# A nanobody against a DUF4258 protein

The nanobody covered a helical face and the adjoining loops and strand of its target, a DUF4258 domain-containing protein from Lachnospiraceae. All structures and binding effects here were computed, and none was tested experimentally.

Target sequence: MVNVTKHAYKRMKERCGYSKSTCQRMAEKAFAEGVSHADVSGRLDKYFYQLYCYDYSANNLRIYGEFVYVFSDHNLVTVMLLPNDLKNSVKKTMNIKRKVST

Starting nanobody: QVQLQESGGGLVQPGGSLRLSCAASGLTIRNNLVSWYRQAPGKERELVATTADKDDFTQYADSVKGRFTISRDNAKNTVSLQMNSLKPEDTAVYYCNLAEFRSSTAVYYWGQGTQVTVSS

Here is the predicted structure of the unmutated complex.
Amino acid sequence: MVNVTKHAYKRMKERCGYSKSTCQRMAEKAFAEGVSHADVSGRLDKYFYQLYCYDYSANNLRIYGEFVYVFSDHNLVTVMLLPNDLKNSVKKTMNIKRKVST
Amino acid sequence: QVQLQESGGGLVQPGGSLRLSCAASGLTIRNNLVSWYRQAPGKERELVATTADKDDFTQYADSVKGRFTISRDNAKNTVSLQMNSLKPEDTAVYYCNLAEFRSSTAVYYWGQGTQVTVSS
């Protein structure tokens, strides 16, 4: 479903230690289940604004696990480490998101 | 159709002021991220200032902080950039950008740019 570019695979391997098959699976999970801009407010919302300002070629940002997946539509461009001070906010947001969907 | 029209560029002496304006049509600036970028010849485009109503978000590049002020007028559907204490290094084409958030994705719109020249 999503396309993991050669560059994005290199980044995921460097930052996450994932195999190629794991990279594809995690990218698909992040796209389907990740925290998006629509799920957030406050401090996380400001964080998403900052990311959009600095990479205006990427239009679909997802936080899943400890990483930010940077998509252009269905193409994974790169991944970044989620800042430590936002991890609890993301965890709370993900818990709420999962409860609503069930 | 969404369109962004910049105006207010020109030639000014160092220490002078200019006010740029970005008029949006085809969608509201409310709850969207509106930014000013600039690009000097031979350089990469850089963020200058950005603002959004939601969560009262405003940021400036360090190089313009204290000299430039971004502001919005929702009734006129415009965003302005007041540029004071202008320096030769502020010479660039200035672009208005709007990021429209559609659920989990952003759609970006760009103006055509307005030239600002600070001549010593």

Numbering is sequential along each chain, without an antibody scheme. Substitutions were always in the binder, and each variant was compared with the baseline, the best design up to that point.

## CDR2 and the target's helical face

The first variant was Lys54Arg + Asp55Glu + Gln59Tyr + Tyr108Ile. Lys54 had formed a salt bridge with target Asp45, and Asp55 lay beside that same acid. Gln59 hydrogen-bonded to target Gln50, while Tyr108 touched target Tyr56, Ala58 and Asn59. The combination was predicted to be severely damaging. The salt bridge and the like-charge pairing persisted, but Tyr59 found no steady partner and Ile108 only grazed target Tyr56, losses that probably contributed.

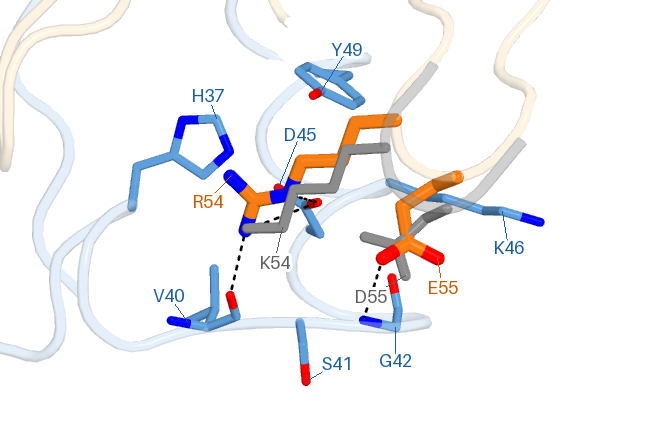
Asp55Glu and Lys54Arg near target Gly42, Asp45 and Lys46, with old side chains gray, new ones orange and target residues blue. Here and below, any dashes link polar atoms that lie close in one sampled model; the discussion ignores those that don't recur across predictions.

Lys54Arg was then tried alone, replacing a lysine that also hydrogen-bonded to the backbone of target Val40. It was predicted to be tolerated, leaving the baseline unchanged. Arginine kept the salt bridge and bonded to target His37 and Tyr49 instead, suggesting that either positive side chain served.

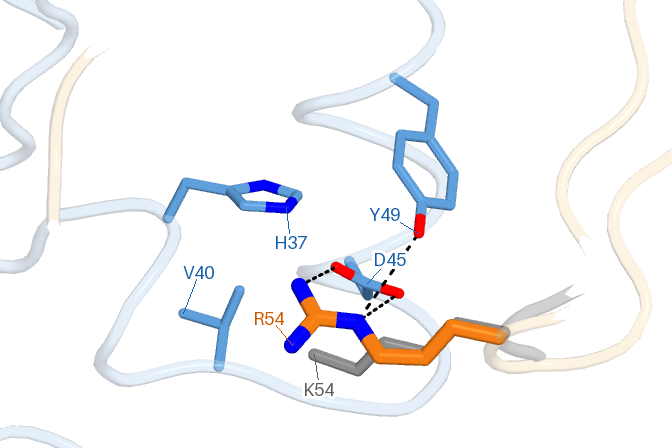
Lys54Arg with target His37, Val40, Asp45 and Tyr49.

Ser35Asp + Ala52Tyr + Asp55Asn + Thr105Ile replaced residues lying against target Cys53, Tyr49, Asp45 and Asn60, respectively. The predicted effect was severely damaging. No reliable binding pose emerged, so crowding by the larger residue at 52 remained only a guess.

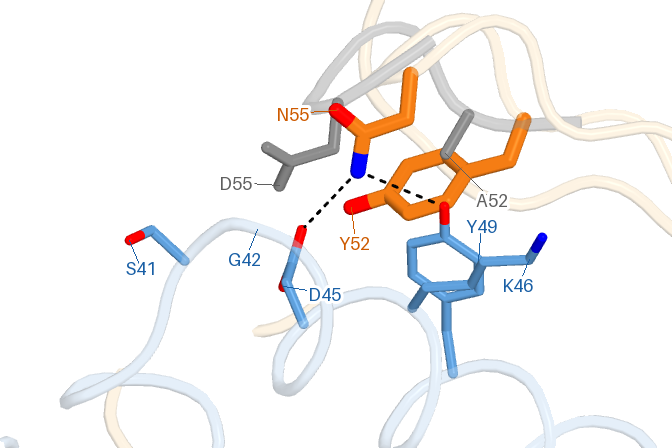
Asp55Asn and Ala52Tyr near target Asp45, Lys46 and Tyr49.

## CDR3 and the target's loop and strand

In Ser103Thr + Tyr108Gln, the serine had only brushed target Ala38, whereas the tyrosine had rested on the target loop around Tyr56. This pair was predicted to be damaging. Gln108 hydrogen-bonded to target Tyr52 and the Tyr56 backbone, but the ring's packing disappeared, as did bonds elsewhere to target Gln50 and Arg62. The new polar contacts apparently did not compensate.

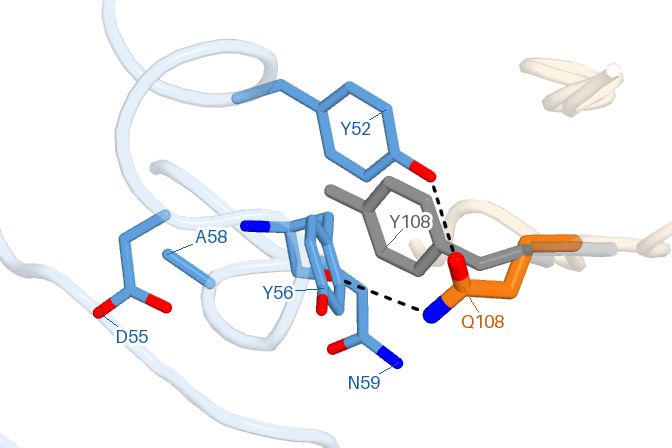
Tyr108Gln with target Tyr52, Tyr56, Ala58 and Asn59.

Ala52Lys + Tyr108Thr replaced the same tyrosine and the alanine against target Tyr49. The prediction was that it would be tolerated, and the baseline stayed. Lys52 added a hydrogen bond to target Tyr49, Thr108 leaned on target Tyr52, and binder Arg45 met target Tyr56. These gains may have offset the lost ring and the loss of Lys54's salt bridge.

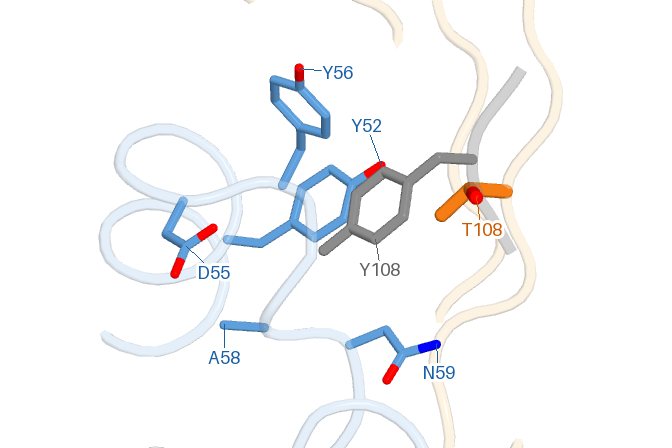
Tyr108Thr with target Tyr52, Tyr56 and Ala58.

Gln59Ser + Ala106His altered the partner of target Gln50 and an alanine that nestled against target Tyr52 and Asn59, pairing backbones with the latter. It was predicted to be highly damaging. The complex could not be modeled confidently; histidine may have been too bulky at 106, though its effect was not isolated.

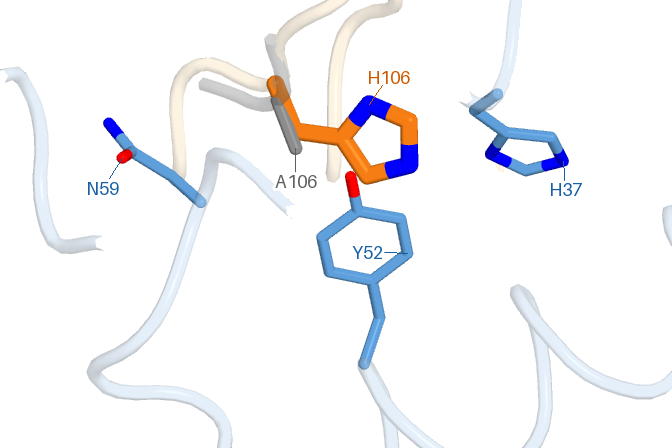
Ala106His with target His37, Tyr52 and Asn59.

Ala106Val changed only that alanine. It was predicted to be advantageous and became the baseline. Valine kept the same contacts, probably filling the space more fully, and its branched shape suits an extended backbone. Binder Arg102 and Tyr108 gained hydrogen bonds to target His37 and Tyr52, respectively, although the bond to target Gln50 was lost.

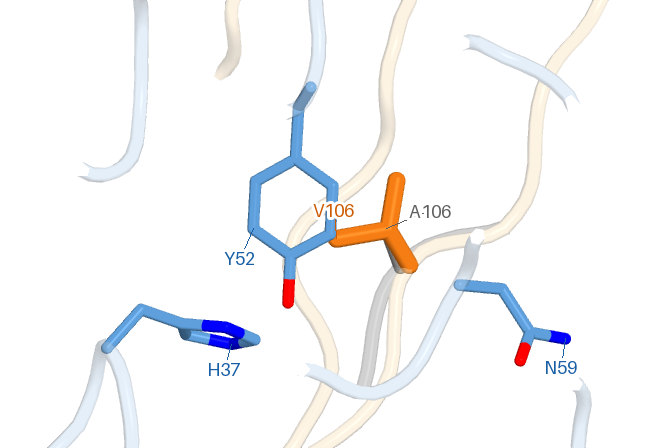
Ala106Val with target His37, Tyr52 and Asn59.

Next came Ser104Met + Thr105Gln. Ser104 now merely skimmed the target near Arg62, and Thr105 rested on target Asn60. The pair was predicted to be tolerated but was not adopted. Met104 bonded through its backbone to target Asn60 and Gln105 bonded to target Asn59, while Tyr108 lost its bond to target Tyr52, perhaps an even trade.

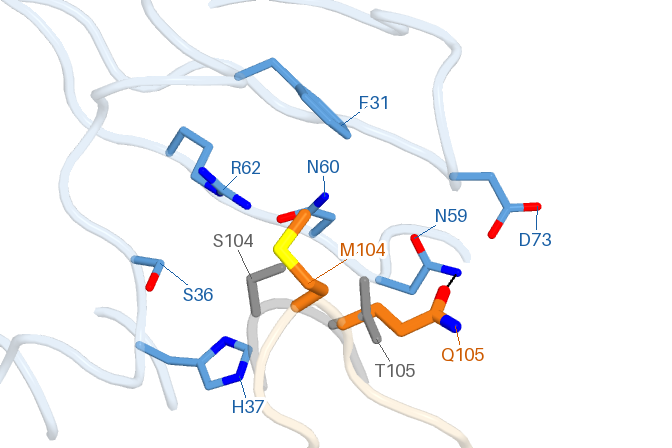
Ser104Met and Thr105Gln near target Asn59, Asn60 and Arg62.

## The target's tyrosines and their surroundings

Leu33Phe + Phe57Ser + Ser104Ala + Tyr108Glu replaced two residues covering target Tyr49, the loosely engaged serine, and the ring on target Tyr56. The set was predicted to be severely damaging and yielded no trustworthy pose. Removing two interface rings at once was a plausible cause.

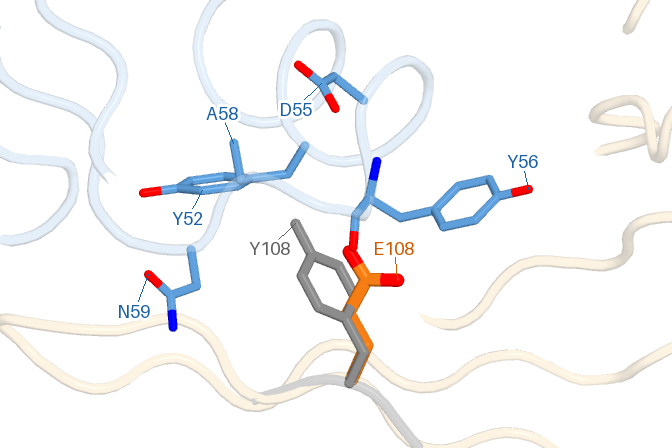
Tyr108Glu overlaid on the baseline pose, with target Tyr52, Tyr56 and Asn59.

In Ser35Tyr + Phe57Trp + Phe101Tyr + Arg102Trp, the serine had grazed target Cys53, both phenylalanines had touched target Tyr49, and the arginine's backbone had bonded to target His37. Modeling predicted a strongly damaging effect. Tyr35 gained contacts and Trp57 kept its predecessor's, but Tyr101 left target Tyr49, Trp102 lost the backbone bond, and binder Thr50 left target Cys53. The added bulk may have disturbed a close fit.

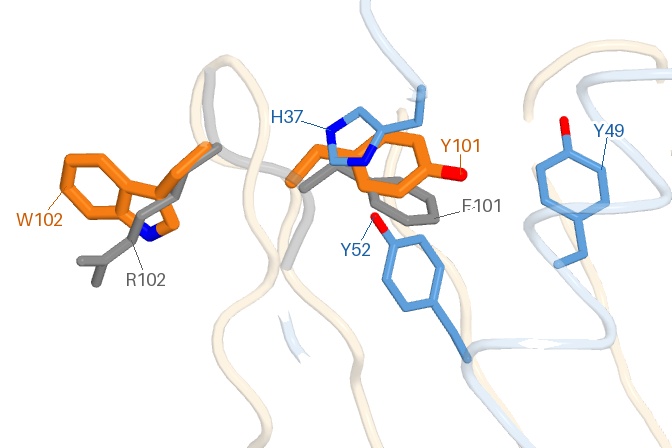
Phe101Tyr and Arg102Trp with target His37, Tyr49 and Tyr52.

Lys54Asp + Ser103Pro + Ser104Gln + Val106Asn involved the salt-bridging lysine, a serine whose backbone bonded to target His37, its lightly engaged neighbor, and the valine against target Tyr52. It was predicted to be severely damaging. No dependable pose was found. Possible reasons included an acid facing target Asp45, proline's constrained backbone and a polar group at 106.

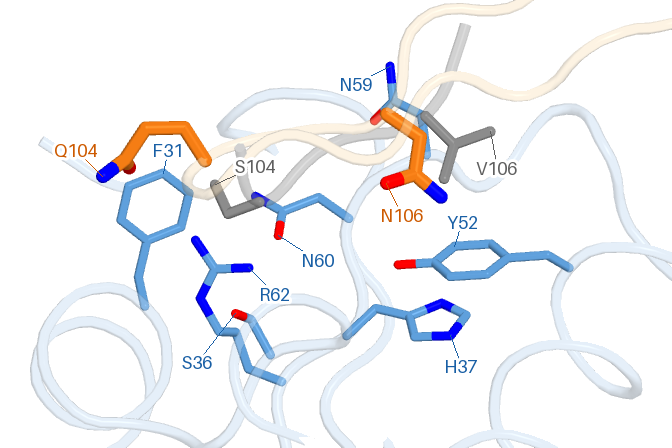
Val106Asn and Ser104Gln near target Tyr52, Asn59 and Arg62.

Val106Ser tested the residue against target Tyr52 and Asn59 by itself. This single substitution was predicted to be highly damaging. Serine preserved the backbone pairing and touched target Tyr52, but no longer packed against target Asn59. The site seemed to need nonpolar contact as well as the backbone bond.

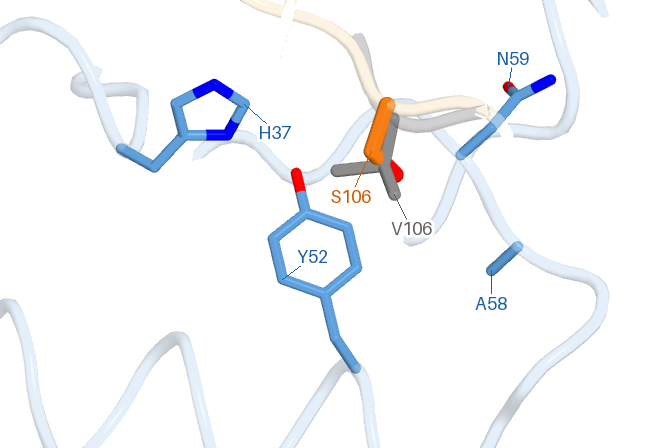
Val106Ser with target Tyr52, Ala58 and Asn59.

Ala52Asn + Lys54Arg + Val106Ala + Tyr108His changed the residues facing target Tyr49, Asp45, Asn59 and Tyr56, respectively. The variant was predicted to be damaging. Asn52 and Arg54 kept their main partners, but Ala106 lost packing on target Asn59, and His108 made none of tyrosine's hydrogen bonds. A looser CDR3 was the likely explanation.

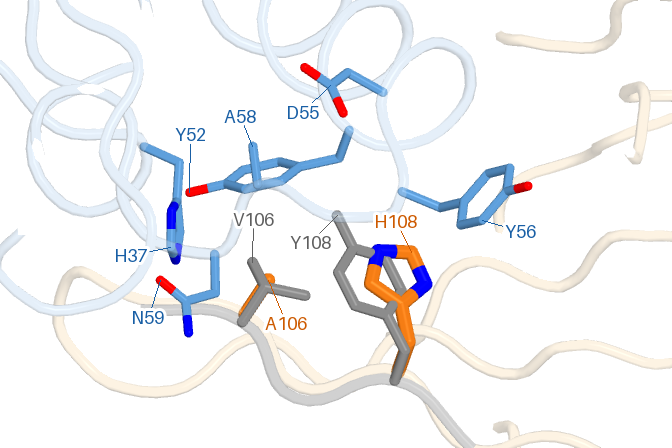
Tyr108His and Val106Ala with target Tyr52, Tyr56 and Asn59.

## Around target Asp45 and Tyr52

Asp55Gly + Arg102Tyr + Thr105Ile + Val106Ile replaced the acid bonded to the backbone of target Gly42, along with residues touching target His37, Asn60 and Tyr52. Together they were predicted to be damaging. Both isoleucines kept their packing and reached target His37, but Gly55 and Tyr102 made almost no contact. Removing the like charge at 55 may have cost too much contact surface.

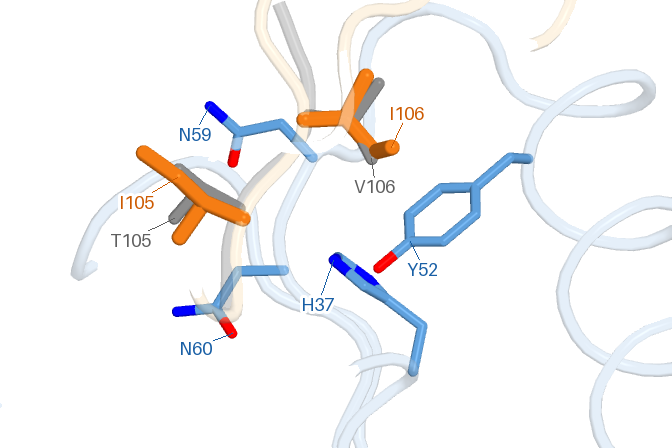
Val106Ile and Thr105Ile with target His37, Tyr52, Asn59 and Asn60.

Asp55His + Tyr108Arg exchanged the acid beside target Asp45 and the ring on target Tyr56. Predicted to be advantageous, the pair became the baseline. His55 replaced the like-charge pairing with a hydrogen bond to target Asp45 and packed against target Gly42, Lys46 and Tyr49. Arg108 still lay on target Tyr56 while bonding to the backbones of target Tyr52, Asp55, Tyr56 and Ala58. Arginine's flat, donor-rich tip suits backbone carbonyls, but either substitution could have supplied the gain.

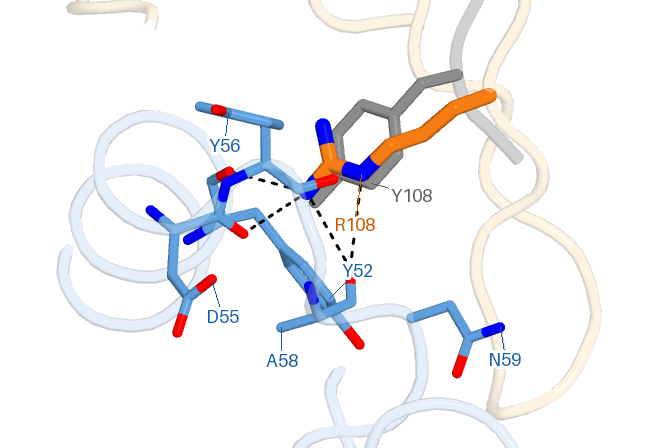
Tyr108Arg with target Tyr52, Asp55, Tyr56 and Ala58.

Leu33Ile + His55Asn + Phe57Trp + Arg108Lys revisited both new residues and two others on target Tyr49. The predicted result was damaging. Ile33 kept its contact and Trp57 spread further. Asn55 still bonded to target Asp45 but packed less widely, and Lys108 retained the backbone bonds without resting on target Tyr56. Hydrogen bonds alone seemed insufficient at these positions.

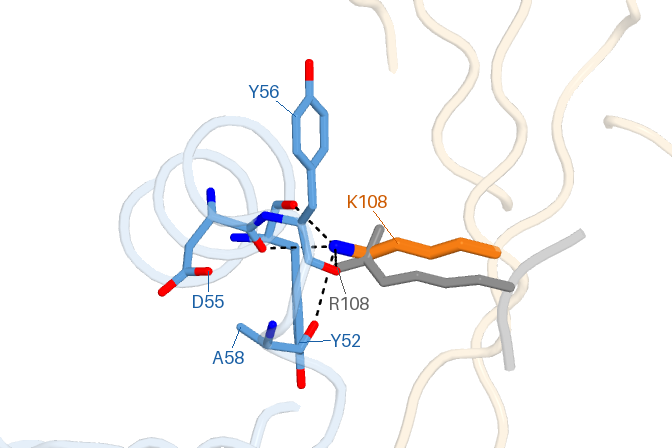
Arg108Lys with target Tyr52, Asp55, Tyr56 and Ala58.

In Ala52Asn + Lys54Arg + His55Tyr + Ala99Val, the alanine at 52 had touched target Tyr49, the lysine and histidine had engaged target Asp45, and Ala99 had lacked a steady partner. The set was predicted to be advantageous and was carried forward. Asn52 added a hydrogen bond to target Tyr49, and Arg54 held the salt bridge. Tyr55 kept histidine's contacts and also bonded to the backbone of target Gly42, while Val99 remained unengaged. The added bonds plausibly helped, though no substitution could be credited alone.

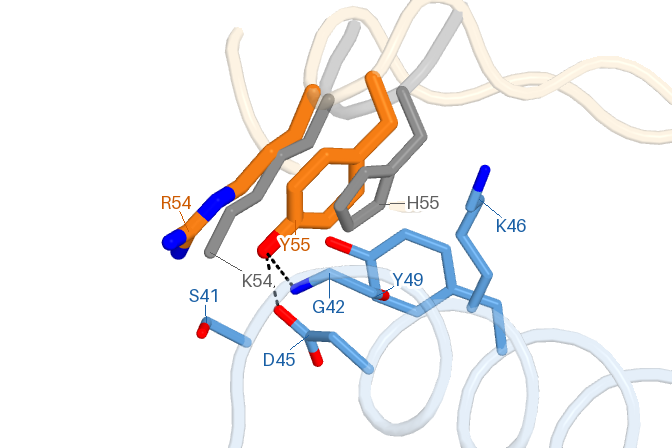
His55Tyr and Lys54Arg with target Gly42, Asp45, Lys46 and Tyr49.

Val106Trp placed a large ring where valine had met target Tyr52 and Asn59. It was predicted to be severely damaging. Tryptophan kept the same partners, and binder Leu33 lost touch with target Cys53. Those small contact changes did not explain so large a drop, although crowding was possible.

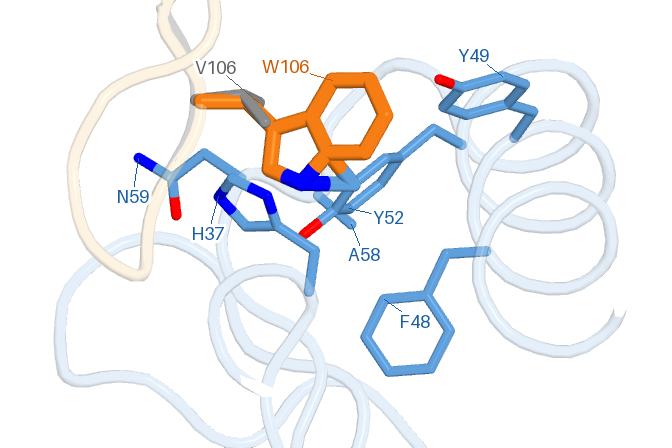
Val106Trp with target His37, Tyr49, Tyr52 and Asn59.

## What the target favored

The best design carried Ala52Asn + Lys54Arg + Asp55Tyr + Ala99Val + Ala106Val + Tyr108Arg. It had a confidently modeled interface and was predicted to bind far better than the start.

Final nanobody: QVQLQESGGGLVQPGGSLRLSCAASGLTIRNNLVSWYRQAPGKERELVATTNDRYDFTQYADSVKGRFTISRDNAKNTVSLQMNSLKPEDTAVYYCNLVEFRSSTVVRYWGQGTQVTVSS

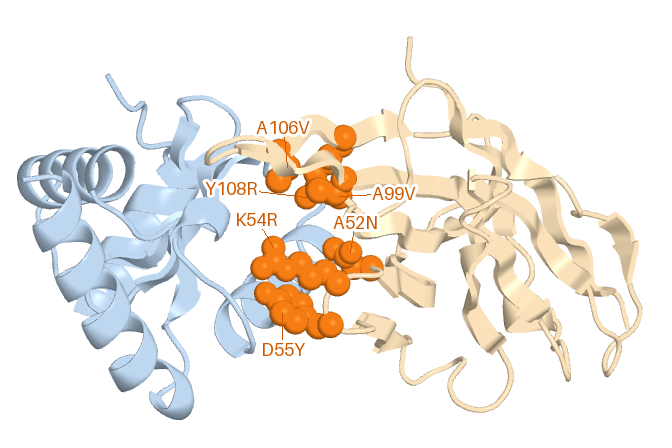
The final complex, with the target pale blue, the binder pale orange and side chains that differ from the start as orange spheres.

The predictions favored a compact, nonpolar side chain at binder position 106, where valine packed against target Tyr52 and Asn59 while pairing backbones with the latter. The other preferences rested largely on combined substitutions. At 108, they pointed to arginine, which both covered target Tyr56 and bonded to the surrounding backbone. Facing target Asp45, they favored a positive residue at 54 and a hydrogen-bonding ring at 55, with asparagine at 52 able to reach target Tyr49.

Binder Leu33, Phe57 and Phe101 covered target Tyr49, while framework Tyr37, Arg45, Leu47 and Trp110 supported the patch around target Cys53 and Tyr56. The predictions favored preserving this packing and avoiding polar or very large side chains at 106, acids beside target Asp45, and several bulky additions at once.